# Side-chain swaps in a nanobody against a bacterial CPCC family cysteine-rich protein

The site on this bacterial CPCC family cysteine-rich protein poses a mixed chemical problem. Aromatic and aliphatic side chains lie among charged ones, next to a glycine-rich loop that offers mainly backbone. A binder has to cover the nonpolar patches without leaving nearby polar groups short of partners.

Target sequence: MGSGRRRRRGRRVSCPCCRHRTLAKRGDYVICPVCFWEDDGSDDLDRVGGPNGDLTLAQARRNYAALGACEEEFRHAVREPHPAERRGTWTRLDQ

Starting nanobody (VHH): EVQLVESGGGLVQPGGSLRLSCAASDYTSSIYRMGWYRQAPGKGREFVAAINRRGSTSYADSVKGRFTISRDNSKNTVYLQMNSLRAEDTAVYYCAAYGLIPDELKYWGQGTQVTVSS

Predicted starting complex, target first:
């Protein structure tokens, strides 16, 4: 019987925008498939001028909460998190 | 579905200029942004510049004032004009395109080498 496992679930880290565990590591310029935020490793809420243009992380978080994506333009390009990706805000260690 | 081909890299002296090009095959309305990234030997990948369909641009702080991203309005092609090149600009430069298809959010080219050396 083959293993069938495709990835190590415990090695995923949280996207700074949606907080779901969608990233292999921080700072790789990967676009989060759940919210469309491109992670350059910054946690600065007010930074502009990176790969996300003039969209700040603070605004991206508010947009995700309201729209399900970091900007309205991307609502139909993102997906719901897989069960293994669930938002890290419910872990006791992250509170 | 989308293939990106970079060109224009090469060897140049400090203070010199190069212009990189990136052509996207089968460009569709699903591509909303294109950009440039670079990776020096032994270092992580770094954002350089991006331009969206509306022409809005963004730049890494390390290249502002020296590099200019642009696009041809009638083509699936973006350019990176690199002026006042420095040794620390030496890297493989990768073109990227940002798609709007679920799970296929970003496409990468194969890279073009830029070497700044005296």
């Amino acid at each position: 019987m083959g293993s069938g496992r495709r990835r190590r679930r415990g090695r995923r880290v949280s996207c700074p925008c949606c907080r779901h565990r969608t990233l292999a590591k921080r700072g790789d310029y990967v676009i989060c498939p759940v919210c469309f935020w491109e992670d350059d490793g910054s946690d600065d809420l007010d930074r502009v001028g990176g790969p996300n243009g003039d969209l700040t992380l603070a605004q991206a978080r508010r947009n995700y909460a309201a729209l399900g994506a970091c900007e309205e333009e991307f609502r139909h390009a993102v997906r719901e998190p897989h069960p293994a990706e669930r938002r890290g805000t419910w872990t006791r260690l992250d509170q | 579905e989308v293939q990106l081909v970079e060109s224009g890299g090469g060897l140049v002296q400090p203070g010199g200029s190069l212009r990189l090009s990136c052509a996207a095959s089968d460009y569709t309305s699903s591509i909303y942004r294109m950009g440039w990234y670079r990776q020096a030997p032994g270092k992580g990948r770094e954002f350089v510049a991006a331009i969206n369909r509306r022409g809005s641009t963004s730049y890494a702080d390390s290249v502002k004032g020296r590099f200019t991203i642009s696009r041809d309005n009638s083509k699936n092609t973006v350019y990176l004009q690199m002026n006042s090149l420095r040794a620390e600009d030496t890297a493989v430069y990768y073109c990227a395109a940002y798609g709007l298809i679920p799970d296929e959010l970003k496409y990468w080219g194969q890279g073009t080498q830029v070497t700044v050396s005296s």

All structures and effects on binding come from computation, and none is measured. Residues are numbered sequentially along each chain, without an antibody numbering scheme. Every swap is in the binder, and each variant is compared with the parent sequence, the leading design at that point.

Variant 1. Isoleucine in place of Tyr32, in CDR1, leaves predicted affinity about the same. Like the tyrosine, it packs against target Phe36 and Phe74, so an aliphatic side chain appears adequate here. The salt bridge from binder Asp103 to target Arg79 disappears at no evident cost. The parent sequence is retained.

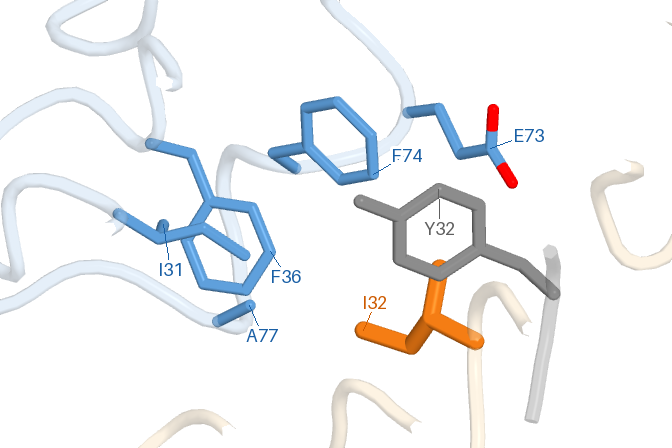
Isoleucine in place of Tyr32 near target Phe36 and Phe74, with the old side chain gray, the new one orange and target residues blue. Only one of the repeated predictions is pictured each time, with dashes for its possible hydrogen bonds; some don't hold up in repeat predictions, and the text doesn't count them.

Variant 2. With arginine in place of Tyr32, predicted affinity decreases. The arginine reaches target Phe74 and Ala77 but gives up Phe36. Binder Leu100 loses target Ala77, while binder Pro102 gains target Arg79. A charged group probably suits this aromatic patch less well than tyrosine or isoleucine does.

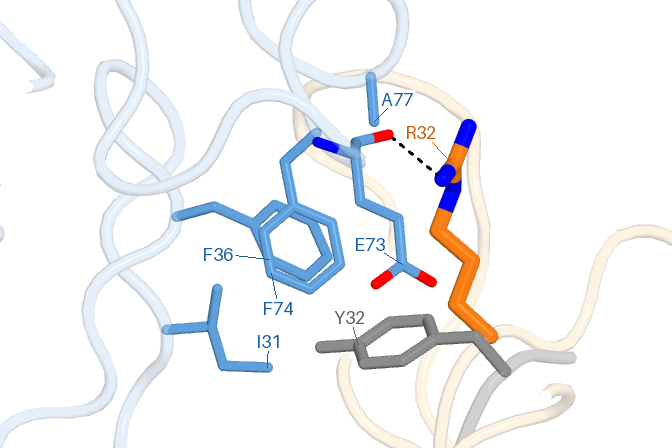
Arginine in place of Tyr32, with target Phe36, Phe74 and Ala77.

Variant 3. Tyrosine in place of Ser58 (CDR2), together with glutamate in place of Asp103 (CDR3), underperforms in silico. The serine's hydrogen bond to the backbone of target Gly50 gives way to ring packing on target Asn52 and Gly53. The glutamate keeps the negative charge but only grazes target Arg79 and His82, forming no salt bridge. Either swap could be responsible.

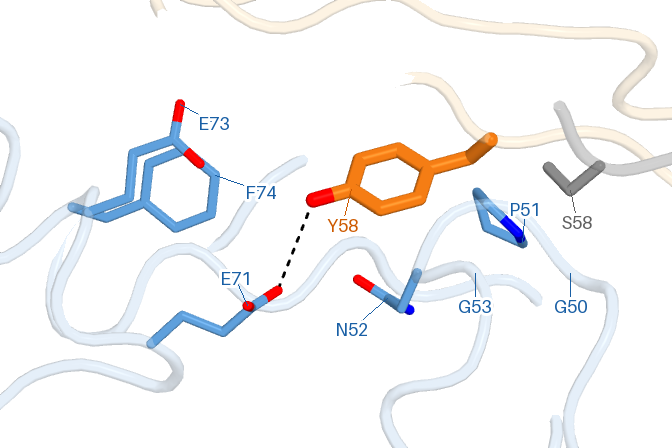
Tyrosine in place of Ser58, beside the target loop from Gly50 to Gly53.

Variant 4. Phenylalanine in place of Tyr32 and arginine in place of Ser58 give a predicted loss. The phenylalanine keeps target Phe36 and Phe74 and adds Ile31, which binder Leu105 no longer contacts. The arginine trades the hydrogen bond to target Gly50 for one to the Pro51 backbone and lies against Asn52 and Gly53. The new contacts do not explain the loss, and the swaps cannot be separated.

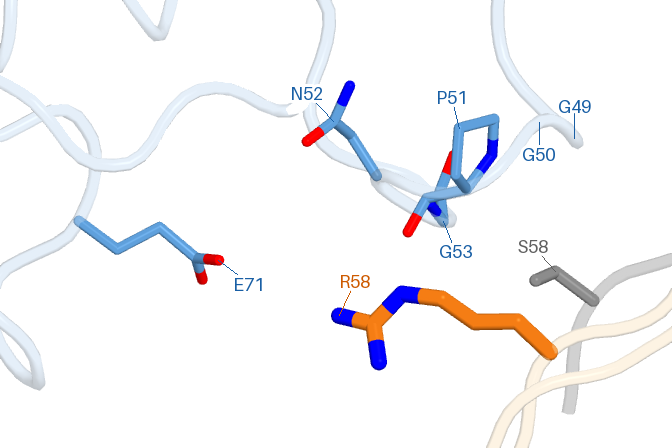
Arginine in place of Ser58, with target Gly50, Pro51, Asn52 and Gly53.

Variant 5. Histidine in place of Tyr59, in CDR2, is predicted to be tolerated, with no clear change. Either ring only brushes target Gly49, which suggests a peripheral position. Binder Ser58 gains a hydrogen bond to the Gly49 backbone, while binder Leu100 and Asp103 lose target Ala77 and Arg79, respectively. The swap is not carried forward.

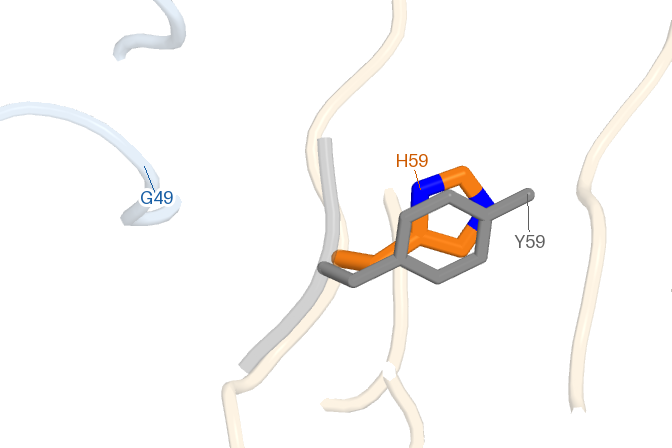
Histidine in place of Tyr59, near target Gly49.

Variant 6. Isoleucine in place of Leu105, in CDR3, is predicted to be severely damaging. The leucine packs against target Ile31 and Pro33, whereas the variant cannot be placed reliably on the target. Since the two side chains are isomers, shape is the likely issue: isoleucine branches next to the backbone and may fit poorly or disturb the loop.

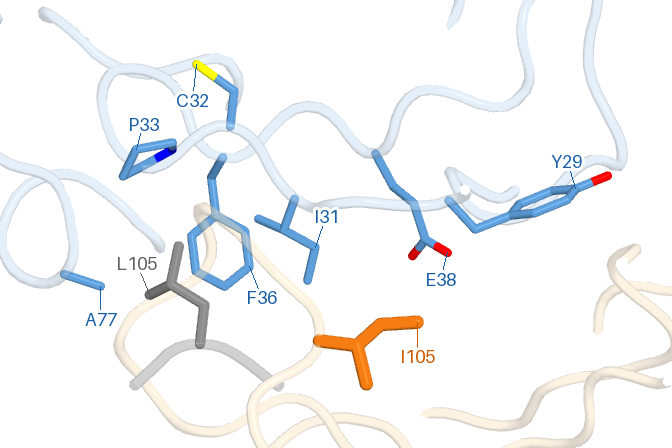
Isoleucine in place of Leu105, laid onto the parent's pose near target Ile31 and Pro33.

Variant 7. Predicted affinity is lower with tyrosine in place of Asp103. The salt bridge to target Arg79 shrinks to a glancing contact, and binder Leu105 leaves target Ile31. Variants 1 and 5 lose the same bridge without penalty, so disturbed CDR3 packing may matter more than the missing charge.

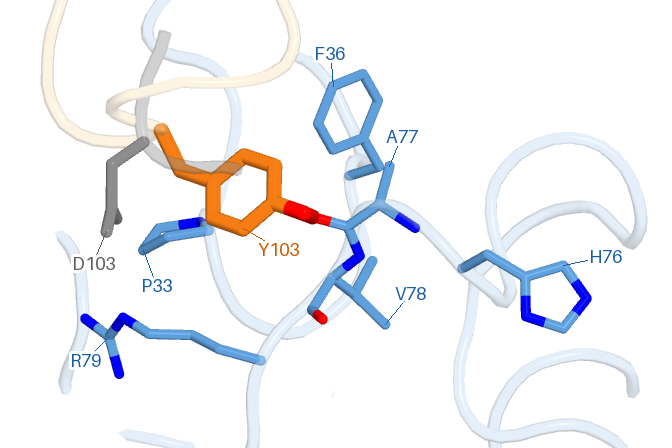
Tyrosine in place of Asp103, with target Pro33, Val78 and Arg79.

Variant 8. With histidine in place of Arg54, in CDR2, predicted affinity increases. The arginine hardly meets target Glu73, whereas the histidine packs against it and forms a hydrogen bond. Binder Arg53 gains a salt bridge to the same glutamate, and binder Tyr32 packs on it while leaving target Phe36. The Asp103 bridge to target Arg79 is lost. The compact ring seems to let several binder side chains gather around Glu73, and this variant becomes the parent sequence.

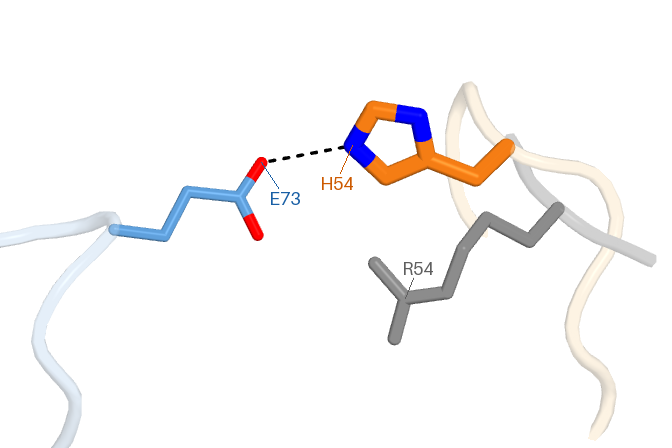
Histidine in place of Arg54, beside target Glu73.

Variant 9. Valine in place of Ser58, combined with arginine in place of Lys106 (CDR3), produces a large predicted loss. No dependable pose emerges. Valine lacks the hydroxyl that the serine offers target Gly50. Arginine keeps the positive charge, but its broad tip may not reproduce the lysine's hydrogen bond to the target Tyr29 backbone and salt bridge to Glu38. Their separate effects are unknown.

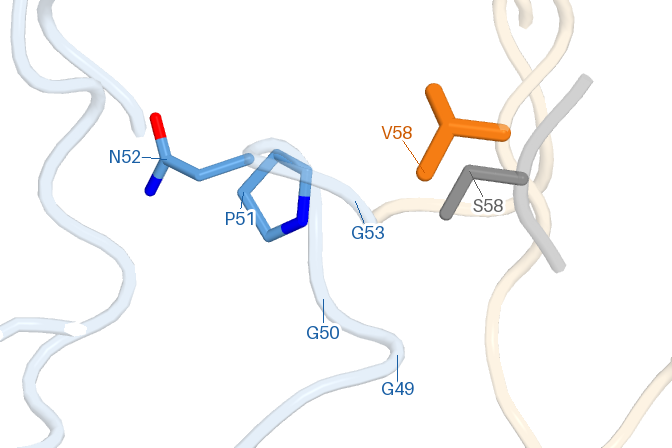
Valine in place of Ser58, with target Gly49, Gly50 and Pro51.

Variant 10. Predicted affinity decreases sharply with arginine in place of Tyr32 and alanine in place of Pro102 (CDR3). The arginine keeps target Phe74 and hydrogen-bonds to His76, but loses the packing on Glu73. Where the proline only skims target Pro33 and Ala77, the alanine packs on the former and makes a backbone-to-backbone hydrogen bond with the latter. Variant 2 casts suspicion on the arginine, although removing proline may also loosen the loop.

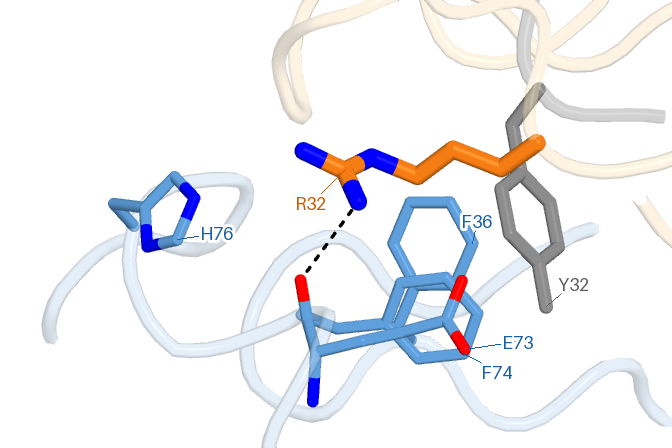
Arginine in place of Tyr32, with target Glu73, Phe74 and His76.

Variant 11. Lysine in place of Ser58 underperforms by a wide margin in silico. It forms a salt bridge with target Glu71 and packs on Asn52 and Gly53, but the Gly50 hydrogen bond is gone and the pose shifts. Binder Tyr32 and Arg53 lose target Glu73, and binder Arg33 loses the target Pro51 backbone. A new hydrogen bond from binder Asn52 to target Glu73 does not compensate. The long side chain appears to pull the binder out of register.

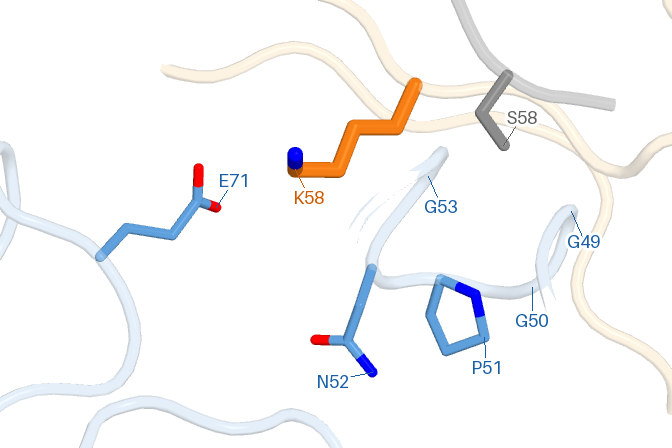
Lysine in place of Ser58, with target Gly50, Asn52, Gly53 and Glu71.

Variant 12. Phenylalanine in place of Leu105 brings no appreciable change in predicted affinity. The ring keeps target Ile31 and Pro33 and adds Phe36, while binder Tyr32 loses its packing on target Glu73. There is evidently room for a larger group, which supports branching as the problem in variant 6. Leucine stays in the parent sequence.

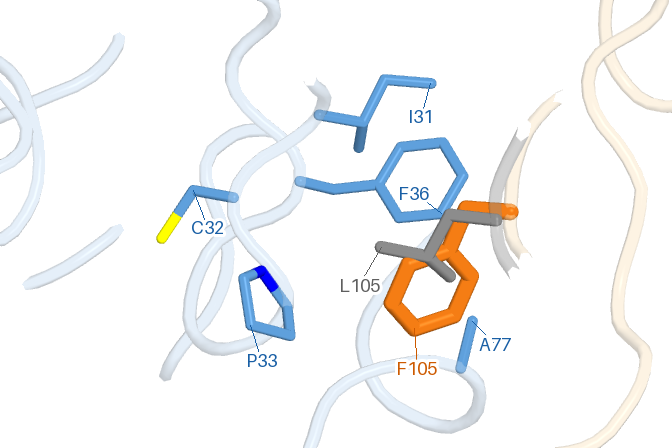
Phenylalanine in place of Leu105, with target Ile31, Pro33 and Phe36.

Variant 13. With glycine in place of Ser58, predicted affinity is far lower. The hydroxyl that bonds to the target Gly50 backbone is removed, and the binder finds no convincing pose. Bulk alone therefore cannot explain the losses at this position. The serine's short polar contact, and perhaps a backbone stiffer than glycine's, seem to matter.

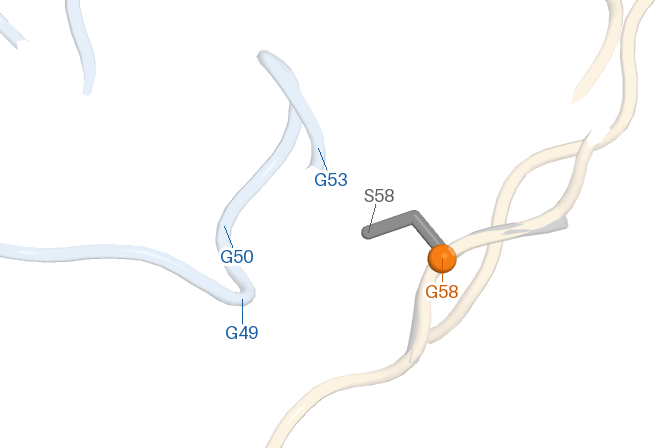
Glycine in place of Ser58, laid onto the parent's pose near target Gly49 and Gly50.

Variant 14. Tryptophan in place of Arg33, in CDR1, is predicted to be highly damaging. In the parent sequence, the arginine forms a salt bridge with target Glu38 and a hydrogen bond to the Pro51 backbone. The variant has no reliable placement, so its contacts cannot show whether the lost polar interactions or the rigid bulk of the indole is at fault.

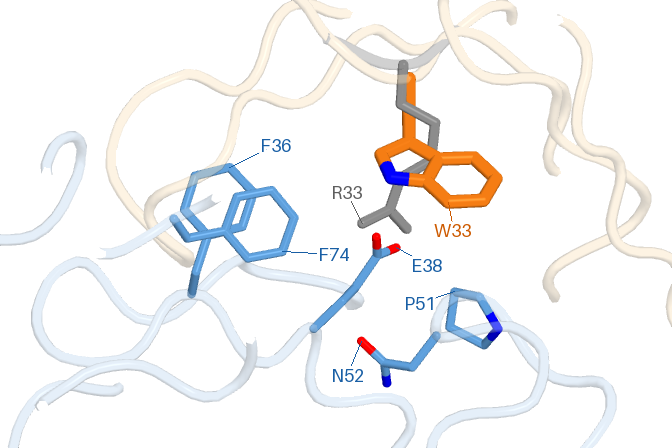
Tryptophan in place of Arg33, laid onto the parent's pose near target Glu38 and Pro51.

Variant 15. Aspartate in place of Gly99 and arginine in place of Leu100, both in CDR3, cause a large predicted loss. The glycine lightly meets target Phe36, but the aspartate has no lasting partner. The arginine keeps the leucine's contact with target Ala77 and loses Phe36. Binder Tyr98 picks up Phe36 but loses its packing and hydrogen bond with target Glu38. Added charge beside a nonpolar patch is a plausible cause, though neither swap is tested alone.

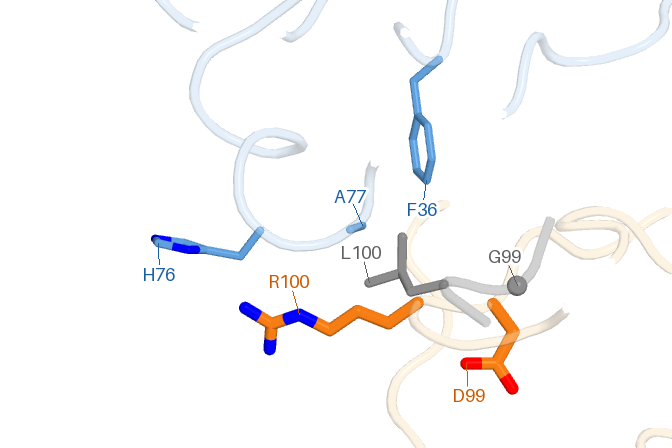
Aspartate in place of Gly99 and arginine in place of Leu100, near target Phe36 and Ala77.

Variant 16. Glutamine in place of Tyr98 (CDR3), paired with leucine in place of Lys106, lowers predicted affinity steeply. The complex cannot be modelled with confidence. In the parent sequence, the tyrosine packs on target Ile31 and Glu38 and hydrogen-bonds to the latter, while the lysine engages Glu38 and the Tyr29 backbone. Changing these neighbours together may leave the glutamate poorly compensated.

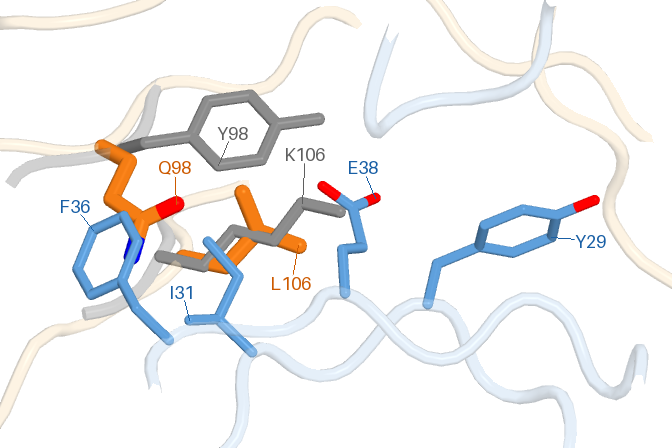
Glutamine in place of Tyr98 and leucine in place of Lys106, laid onto the parent's pose near target Tyr29, Ile31 and Glu38.

Variant 17. Arginine in place of Tyr98 yields a predicted gain. It gives up the tyrosine's contacts with target Glu38, but keeps Ile31, adds Phe36 and Phe74, and hydrogen-bonds to the Phe36 backbone. Binder Leu105 gains target Phe36, binder Lys106 gains target Ile31, and binder Ser58 bonds to the target Gly49 backbone, although binder Leu100 loses target Ala77. The arginine's long stem probably covers the nonpolar surface while its tip finds a polar partner. This variant becomes the parent sequence.

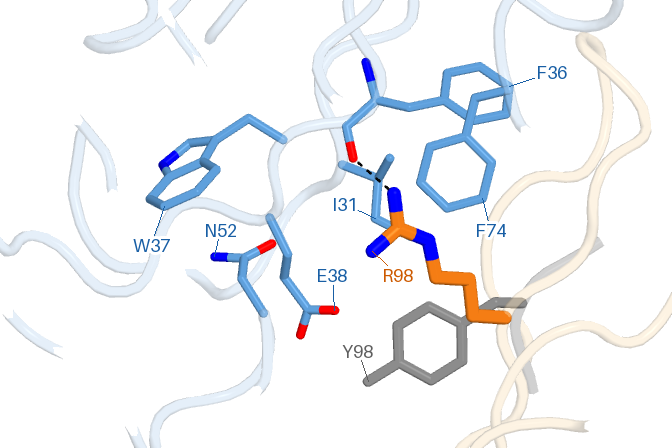
Arginine in place of Tyr98, with target Ile31, Phe36, Glu38 and Phe74.

Variant 18. Predicted affinity is lower with isoleucine in place of Tyr32 and tyrosine in place of Lys106. The isoleucine keeps target Phe74 but not Glu73. The new tyrosine rests on target Val30, forfeiting the lysine's contacts with Tyr29, Ile31 and Glu38. Binder His54 and Arg98 lose packing on target Glu73 and Phe74, respectively, while binder Leu100 regains target Ala77. The lysine's removal is a likely cause, but variant 1 tests isoleucine only in an earlier parent, so either swap may contribute.

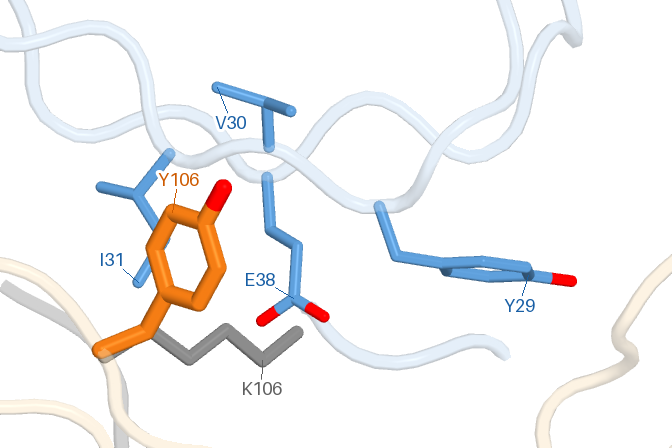
Tyrosine in place of Lys106, with target Tyr29, Val30, Ile31 and Glu38.

Variant 19. Alanine in place of Arg33, together with serine in place of Ile101 (CDR3), outperforms the parent sequence in silico. The alanine makes no persistent contact, so the hydrogen bond to the target Pro51 backbone is lost. The isoleucine has no stable partner, and the serine only brushes target Phe36. Binder Pro102 gains target Val78 and Arg79, while binder Lys106 loses target Ile31. Smaller side chains may let CDR3 settle, but the contacts do not single out either swap. Arg33 is dispensable in this setting, which points to bulk as the problem in variant 14. Both swaps are carried forward.

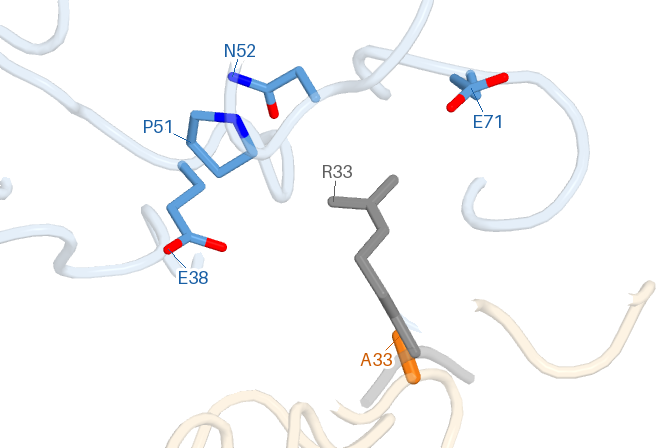
Alanine in place of Arg33, with target Glu38, Pro51 and Asn52.

Variant 19 is the best design overall, carrying Ala33, His54, Arg98 and Ser101. Its predicted affinity is far higher than that of the starting nanobody, and its interface is modelled with confidence.

Final sequence: EVQLVESGGGLVQPGGSLRLSCAASDYTSSIYAMGWYRQAPGKGREFVAAINRHGSTSYADSVKGRFTISRDNSKNTVYLQMNSLRAEDTAVYYCAARGLSPDELKYWGQGTQVTVSS

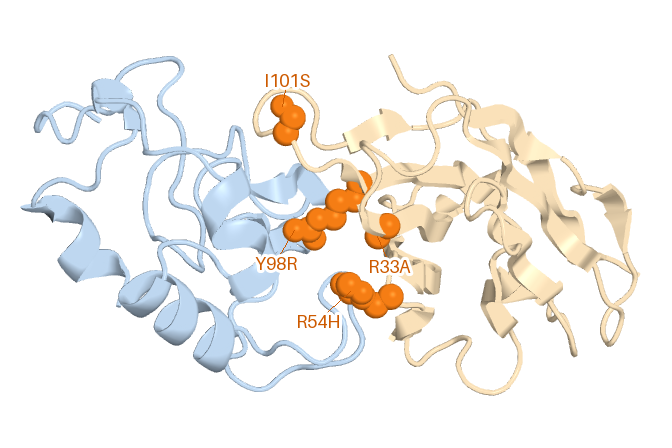
The final complex, with the target pale blue, the binder pale orange and the side chains that differ from the start as orange spheres.

The predictions favor a binder that covers the target's Ile31, Pro33, Phe36 and Phe74 and secures the edges with well-placed polar groups. The cover comes from CDR3: Arg98, whose tip also bonds to the target backbone, Leu100, Pro102, and leucine or phenylalanine at position 105. Target Glu73 is served by binder His54, Arg53 and Tyr32, with the tyrosine also packing on target Phe74. The target's glycine-rich loop favors serine at binder position 58, small and able to bond to backbone. Target Tyr29 and Glu38 meet binder Lys106 and framework Tyr37, while framework Phe47 contacts target Tyr29, Gly50 and Pro51. Every variant lacking the lysine underperforms in silico, though each carries another swap.

Small side chains are favored as a pair at binder positions 33 and 101, and the salt bridge to target Arg79 appears optional. The predictions argue against arginine at binder position 32, tryptophan at 33, glycine or long side chains at 58, paired charges at 99 and 100, tyrosine at 103 and isoleucine at 105.